Biochemist: The target is a Fic family protein from Salicibibacter, possibly a single domain of it: MIFRVLTKGYITSVVTRPLTECLIRNIHSLILKGIDTDQAGAYRRQDVVITGASHSVTPHLKIADDLEELMRWYTSALENNKGHSIEIAAILHSKFVNIHPFLDGNGRTGRLLMNFELMRAGYLPVIIQVDDRQKYYEALDHAGVNNDYTMLIDMVASLEVGALEKYLELL

The starting binder is a nanobody, numbered sequentially along its chain: QVQLVESGGGLVQAGGSLRLSCAASGFPFDDYDMYWYRQAPGKEREWVAAIDDIGRVAEYADSVKGRFTISRDNAKNTVYLQMNSLKPEDTAVYYCYVRYGGEYWGQGTQVTVSA

How does it sit?

Structural biologist: Every structure and outcome here is computed, and none is measured. The nanobody's CDR2 runs along a target loop, making backbone hydrogen bonds to V49 and T51. Binder D30, D31 and D53 form salt bridges with the target's helical arginines R133 and R111. In CDR3, R99 pairs with target D36 and D104.

Biochemist: Could R56K/V57M, in CDR2, boost binding?

Structural biologist: No, it is predicted to reduce binding sharply. Binder R56 hydrogen-bonds to target T51 and N98, while binder V57 rests against target V48 and H100. The double mutant has no reliable pose, and I can't separate the two effects. The starting design remains our template.

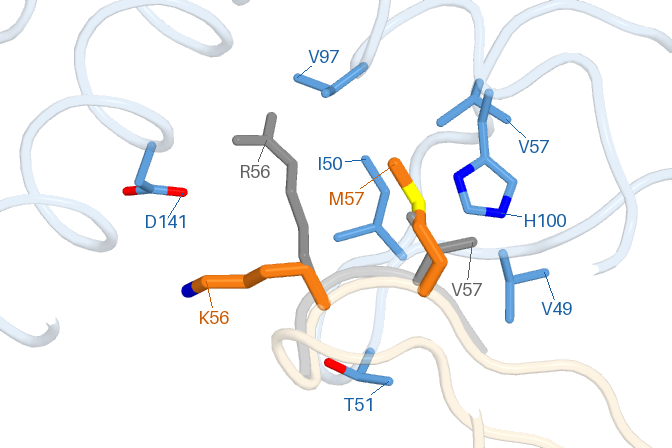
R56K/V57M near target V49, T51 and H100, with old side chains gray, new ones orange and target residues blue. Here and below, any dashes link polar atoms that lie close in one sampled model; the text counts only contacts that most of the models share.

Biochemist: Following I54S, also in CDR2, how does the binder compare with the template?

Structural biologist: It is predicted to bind worse. Serine still touches target Y137, but probably covers the ring less well than isoleucine. Binder R56 gains a salt bridge to target D141, while binder D31 loses its packing against target R108.

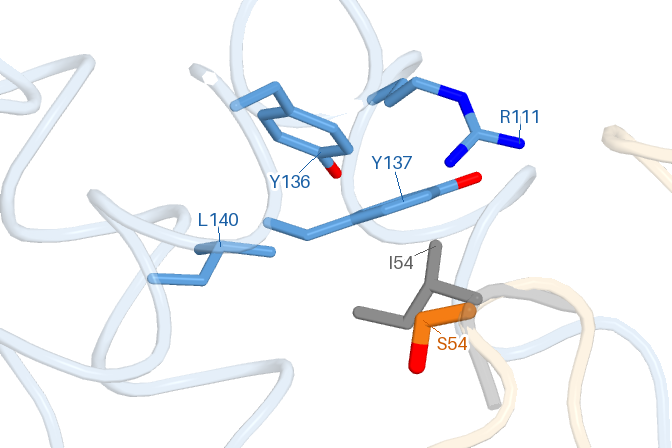
I54S beside target Y136, Y137 and L140.

Biochemist: If we introduce D52I in the same loop, should we expect improvement?

Structural biologist: No, expect a steep decline. The aspartate lies against target H100, and with isoleucine no dependable complex emerges. A branched hydrocarbon may be a poor neighbor for that polar ring.

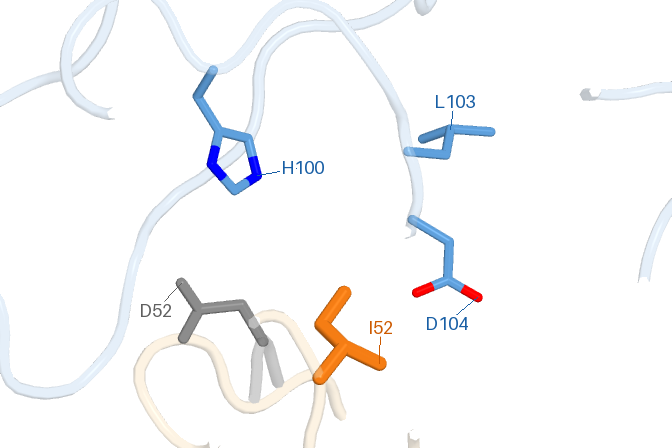
D52I with target H100, L103 and D104.

Biochemist: Explain what D53H, next door, does to binding.

Structural biologist: It impairs predicted binding severely. The aspartate forms a salt bridge with target R111, and histidine has no negative charge to offer. That may be why the mutant finds no convincing pose.

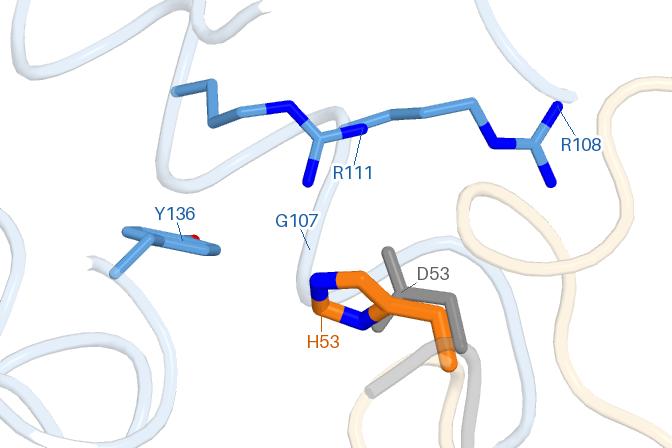
D53H near target R108, R111 and Y136.

Biochemist: Does D52T push affinity up or down?

Structural biologist: Far down, by prediction. Threonine is small and polar, yet the placement becomes uncertain, as with isoleucine. Polarity alone seems insufficient beside target H100; the lost charge or the added branching could be responsible.

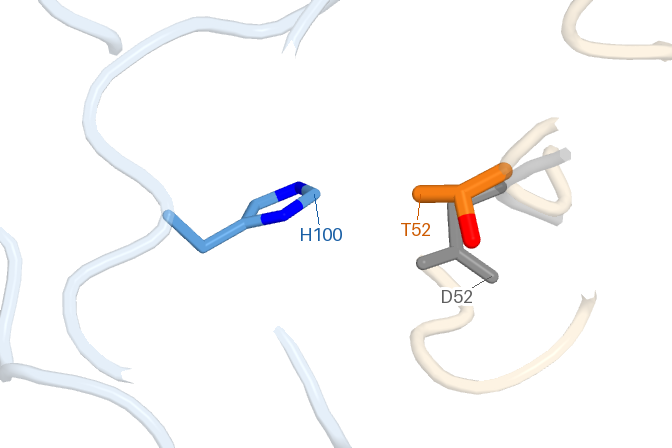
D52T beside target H100.

Biochemist: Should I prioritize I54D?

Structural biologist: No, expected binding falls a long way. Isoleucine's contact with target Y137 gives way to an unresolved pose. Aspartate probably removes nonpolar cover and adds a charge that is costly to bury, which would fit its faring worse than serine.

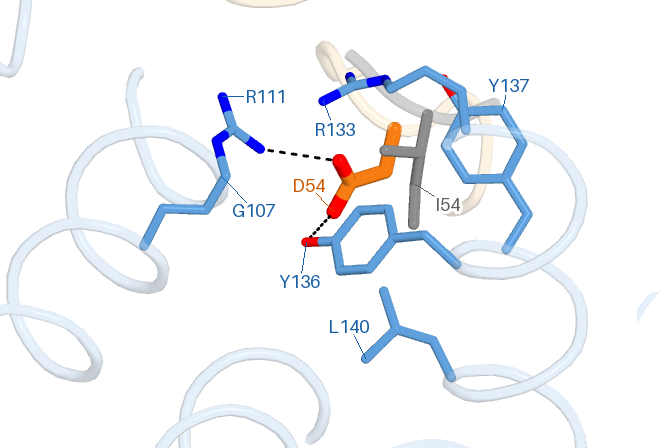
I54D among target R111, Y137 and L140.

Biochemist: Could D52E strengthen binding?

Structural biologist: No, predicted binding stays about level. Glutamate lies against target H100 just as aspartate does. Together with the isoleucine and threonine rounds, that suggests the carboxylate matters more than its exact reach. The template keeps D52.

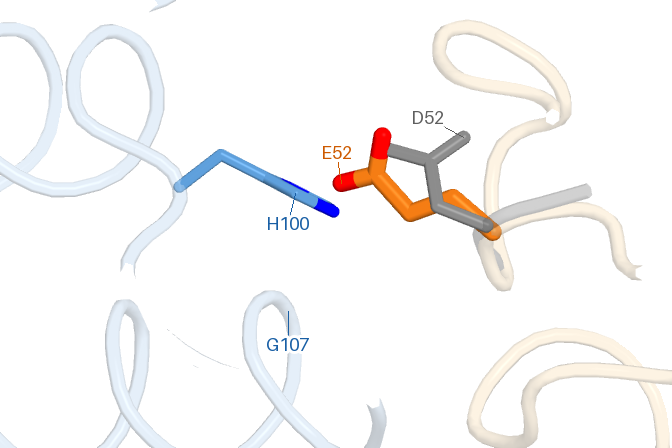
D52E with target H100 and G107.

Biochemist: How does I51Q, in CDR2, compare with the template?

Structural biologist: It binds worse in the prediction. Isoleucine only grazes target T51, whereas glutamine hydrogen-bonds to it. But binder G55 and R56 each lose a backbone hydrogen bond to that same threonine, so the new bond seems to come at the expense of the loop's existing fit.

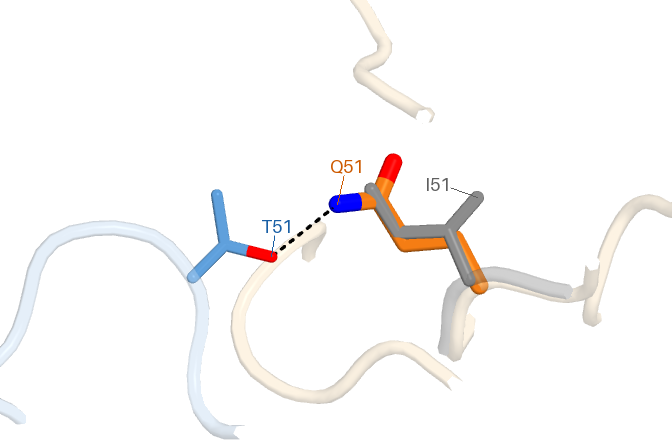
I51Q beside target T51.

Biochemist: Should we expect G101T/G102R, in CDR3, to improve the binder?

Structural biologist: Yes, improvement is expected. Both glycines just brush target I35. T101 lightly touches target G34 and I35, and R102 has no persistent partner, so the contacts don't explain the gain. Replacing glycines might stiffen the loop, but neither mutation can be credited alone. Both enter the template.

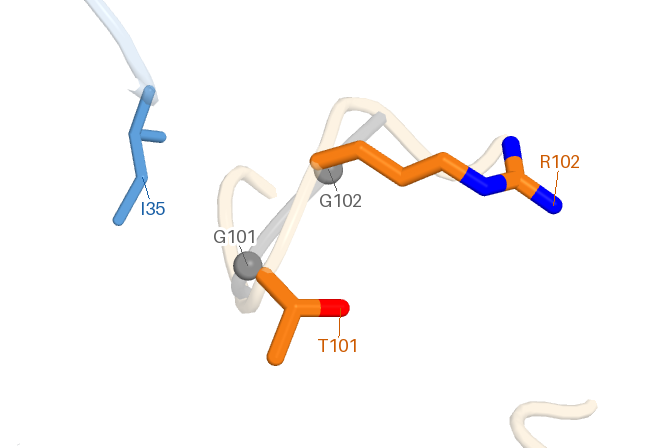
G101T/G102R near target I35.

Biochemist: What does I54S do on this new template?

Structural biologist: It again impairs modelled binding. Serine keeps contact with target Y137. Binder D31 and R56 gain salt bridges to target R133 and D141 respectively, while binder D30 trades its bridge to R133 for a backbone hydrogen bond. Those additions apparently can't replace isoleucine's nonpolar bulk, so I54 stays.

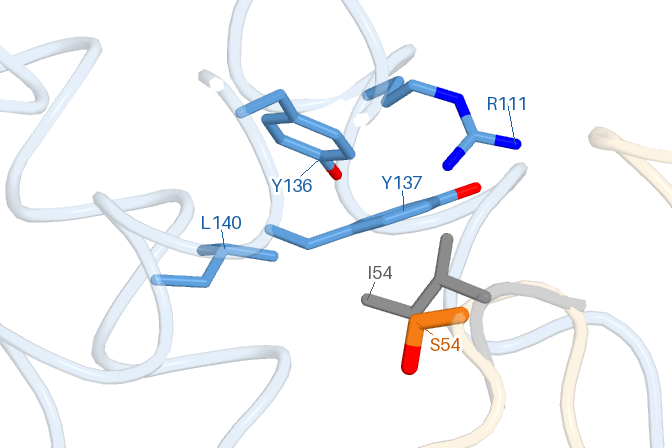
I54S on the updated template, beside target Y136, Y137 and L140.

Biochemist: Which way does R99K, in CDR3, move affinity?

Structural biologist: Up, the prediction says. Arginine lies against target I35 and D36 and forms salt bridges to D36 and D104. Lysine keeps all that except the D104 bridge, which does appear in other models containing K99. The contacts give no clear reason, though a slimmer cation may fit better. K99 joins the template.

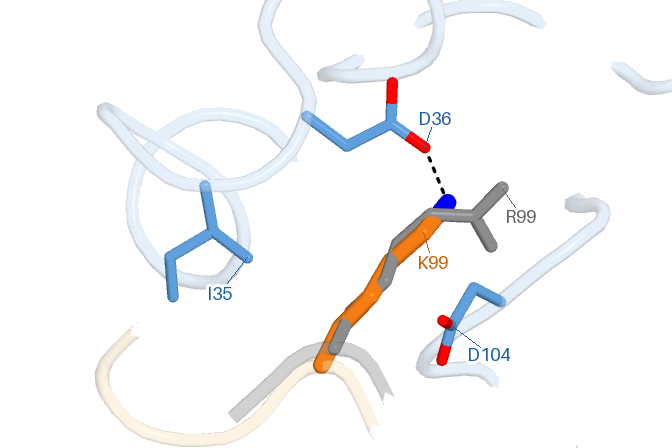
R99K with target I35, D36 and D104.

Biochemist: Is E59L, in CDR2, worth prioritizing?

Structural biologist: Yes, predicted binding rises. Glutamate hydrogen-bonds to target Q46 and touches both Q46 and V48. Leucine keeps only the V48 contact. A nonpolar side chain presumably suits that valine well enough to outweigh the lost bond. We carry L59 forward.

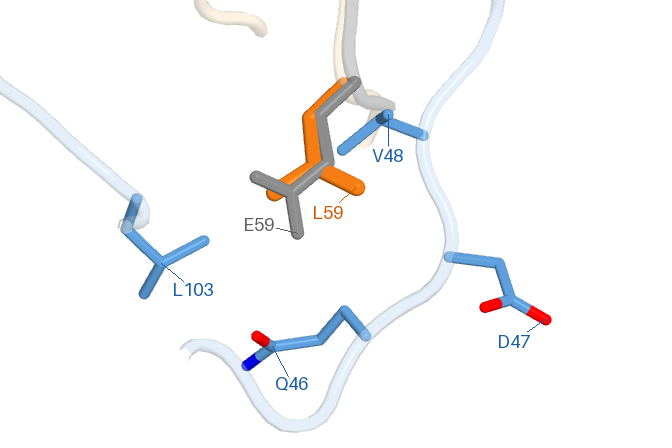
E59L near target Q46, V48 and L103.

Biochemist: Could Y32K, in CDR1, boost binding?

Structural biologist: No, it is expected to weaken binding greatly. Tyrosine rests against target R108, and aromatic rings make good partners for arginine. Lysine puts a positive charge there instead, which probably repels. Binder K99 also loses its packing against target D104.

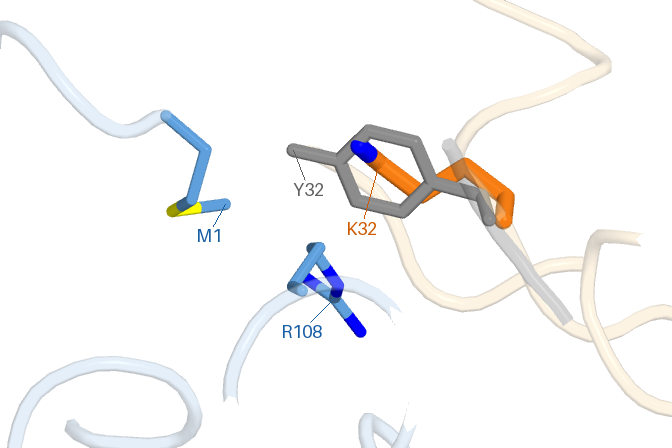
Y32K with target R108 and M1.

Biochemist: Following D33S, at the next position, how does the binder compare?

Structural biologist: It is computed to bind far worse. Aspartate sits close to target D104, a like charge, but hydrogen-bonds to the backbone of target G105. Serine bonds to D104 instead, and binder K99 loses its packing and salt bridge with D104. I infer that D33 both anchors the target backbone and helps position K99.

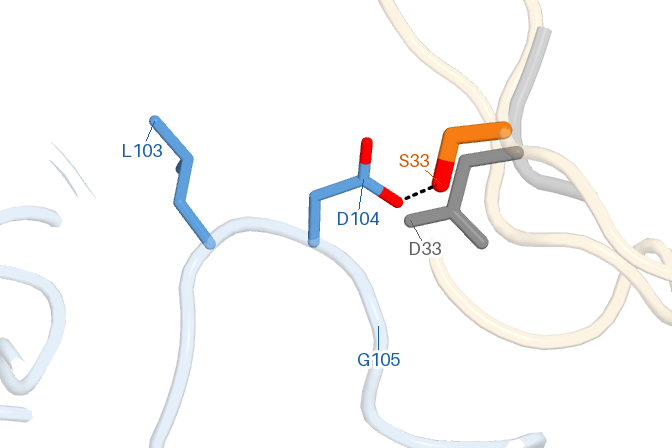
D33S beside target L103, D104 and G105.

Biochemist: If we introduce D33N/I54S, should we expect improvement?

Structural biologist: No, expect a large decline. Asparagine still touches target D104, but bonds to the backbone of L103 rather than G105. Serine keeps target Y137 and loses the L140 contact that isoleucine makes in this template. Binder K99 no longer packs against D104, though binder R56 gains a bridge to target D141. I54S is unfavorable by itself, so D33N's share is uncertain.

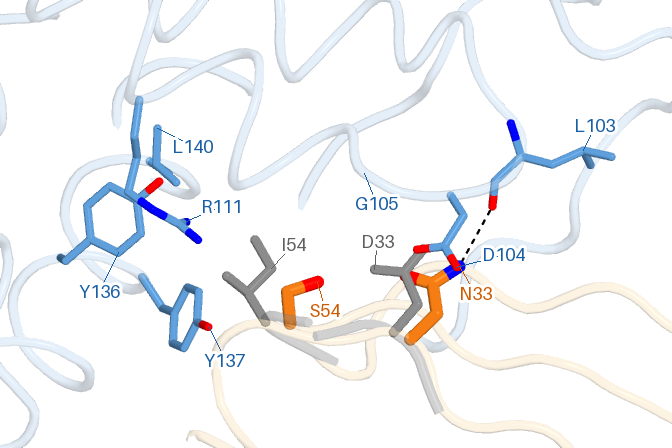
D33N/I54S with target D104, G105, Y137 and L140.

Biochemist: Explain what R56V, in CDR2, does.

Structural biologist: It leaves predicted binding about unchanged. Valine gives up arginine's hydrogen bonds to target H55 and N98, settles against target I50, and retains the backbone bonds to T51. The backbone seems to be what counts here. That casts suspicion on V57M in the opening round, although neither it nor R56K appears alone. The template keeps R56.

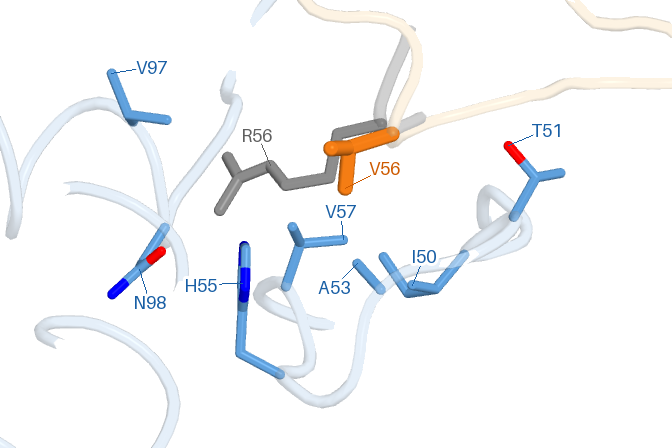
R56V near target I50, T51, H55 and N98.

Biochemist: Which design comes out best overall?

Structural biologist: The one carrying E59L/R99K/G101T/G102R, with a confidently modelled interface and far better predicted binding than the start: QVQLVESGGGLVQAGGSLRLSCAASGFPFDDYDMYWYRQAPGKEREWVAAIDDIGRVALYADSVKGRFTISRDNAKNTVYLQMNSLKPEDTAVYYCYVKYTREYWGQGTQVTVSA

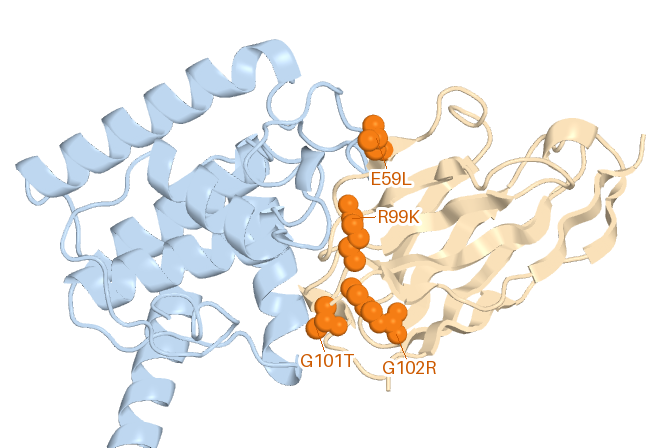
The final complex, with the target pale blue, the binder pale orange and side chains that differ from the start as orange spheres.

Biochemist: So what does this target want from a binder?

Structural biologist: The predictions favor a CDR2 backbone, at binder positions 55, 56 and 58, that pairs with target T51 and V49. Around it they favor nonpolar side chains: I54 against target Y137 and L140, and L59 against target V48, with the binder's V57 best left in place. Position 56 accepts arginine or valine.

They also favor acids on the binder: aspartate or glutamate at 52 beside target H100, D53 opposite target R111, and D33 at the backbone of target G105. Binder Y32 suits target R108, and K99 suits target D36 and D104. The T101/R102 pair helps for reasons that remain unclear.

They argue against removing those acids, making position 54 small and polar or acidic, placing a positive charge at 32, or gaining a hydrogen bond at 51 at the backbone's expense. Here an apparent charge clash can be worth keeping, and an extra polar contact need not bring a better design.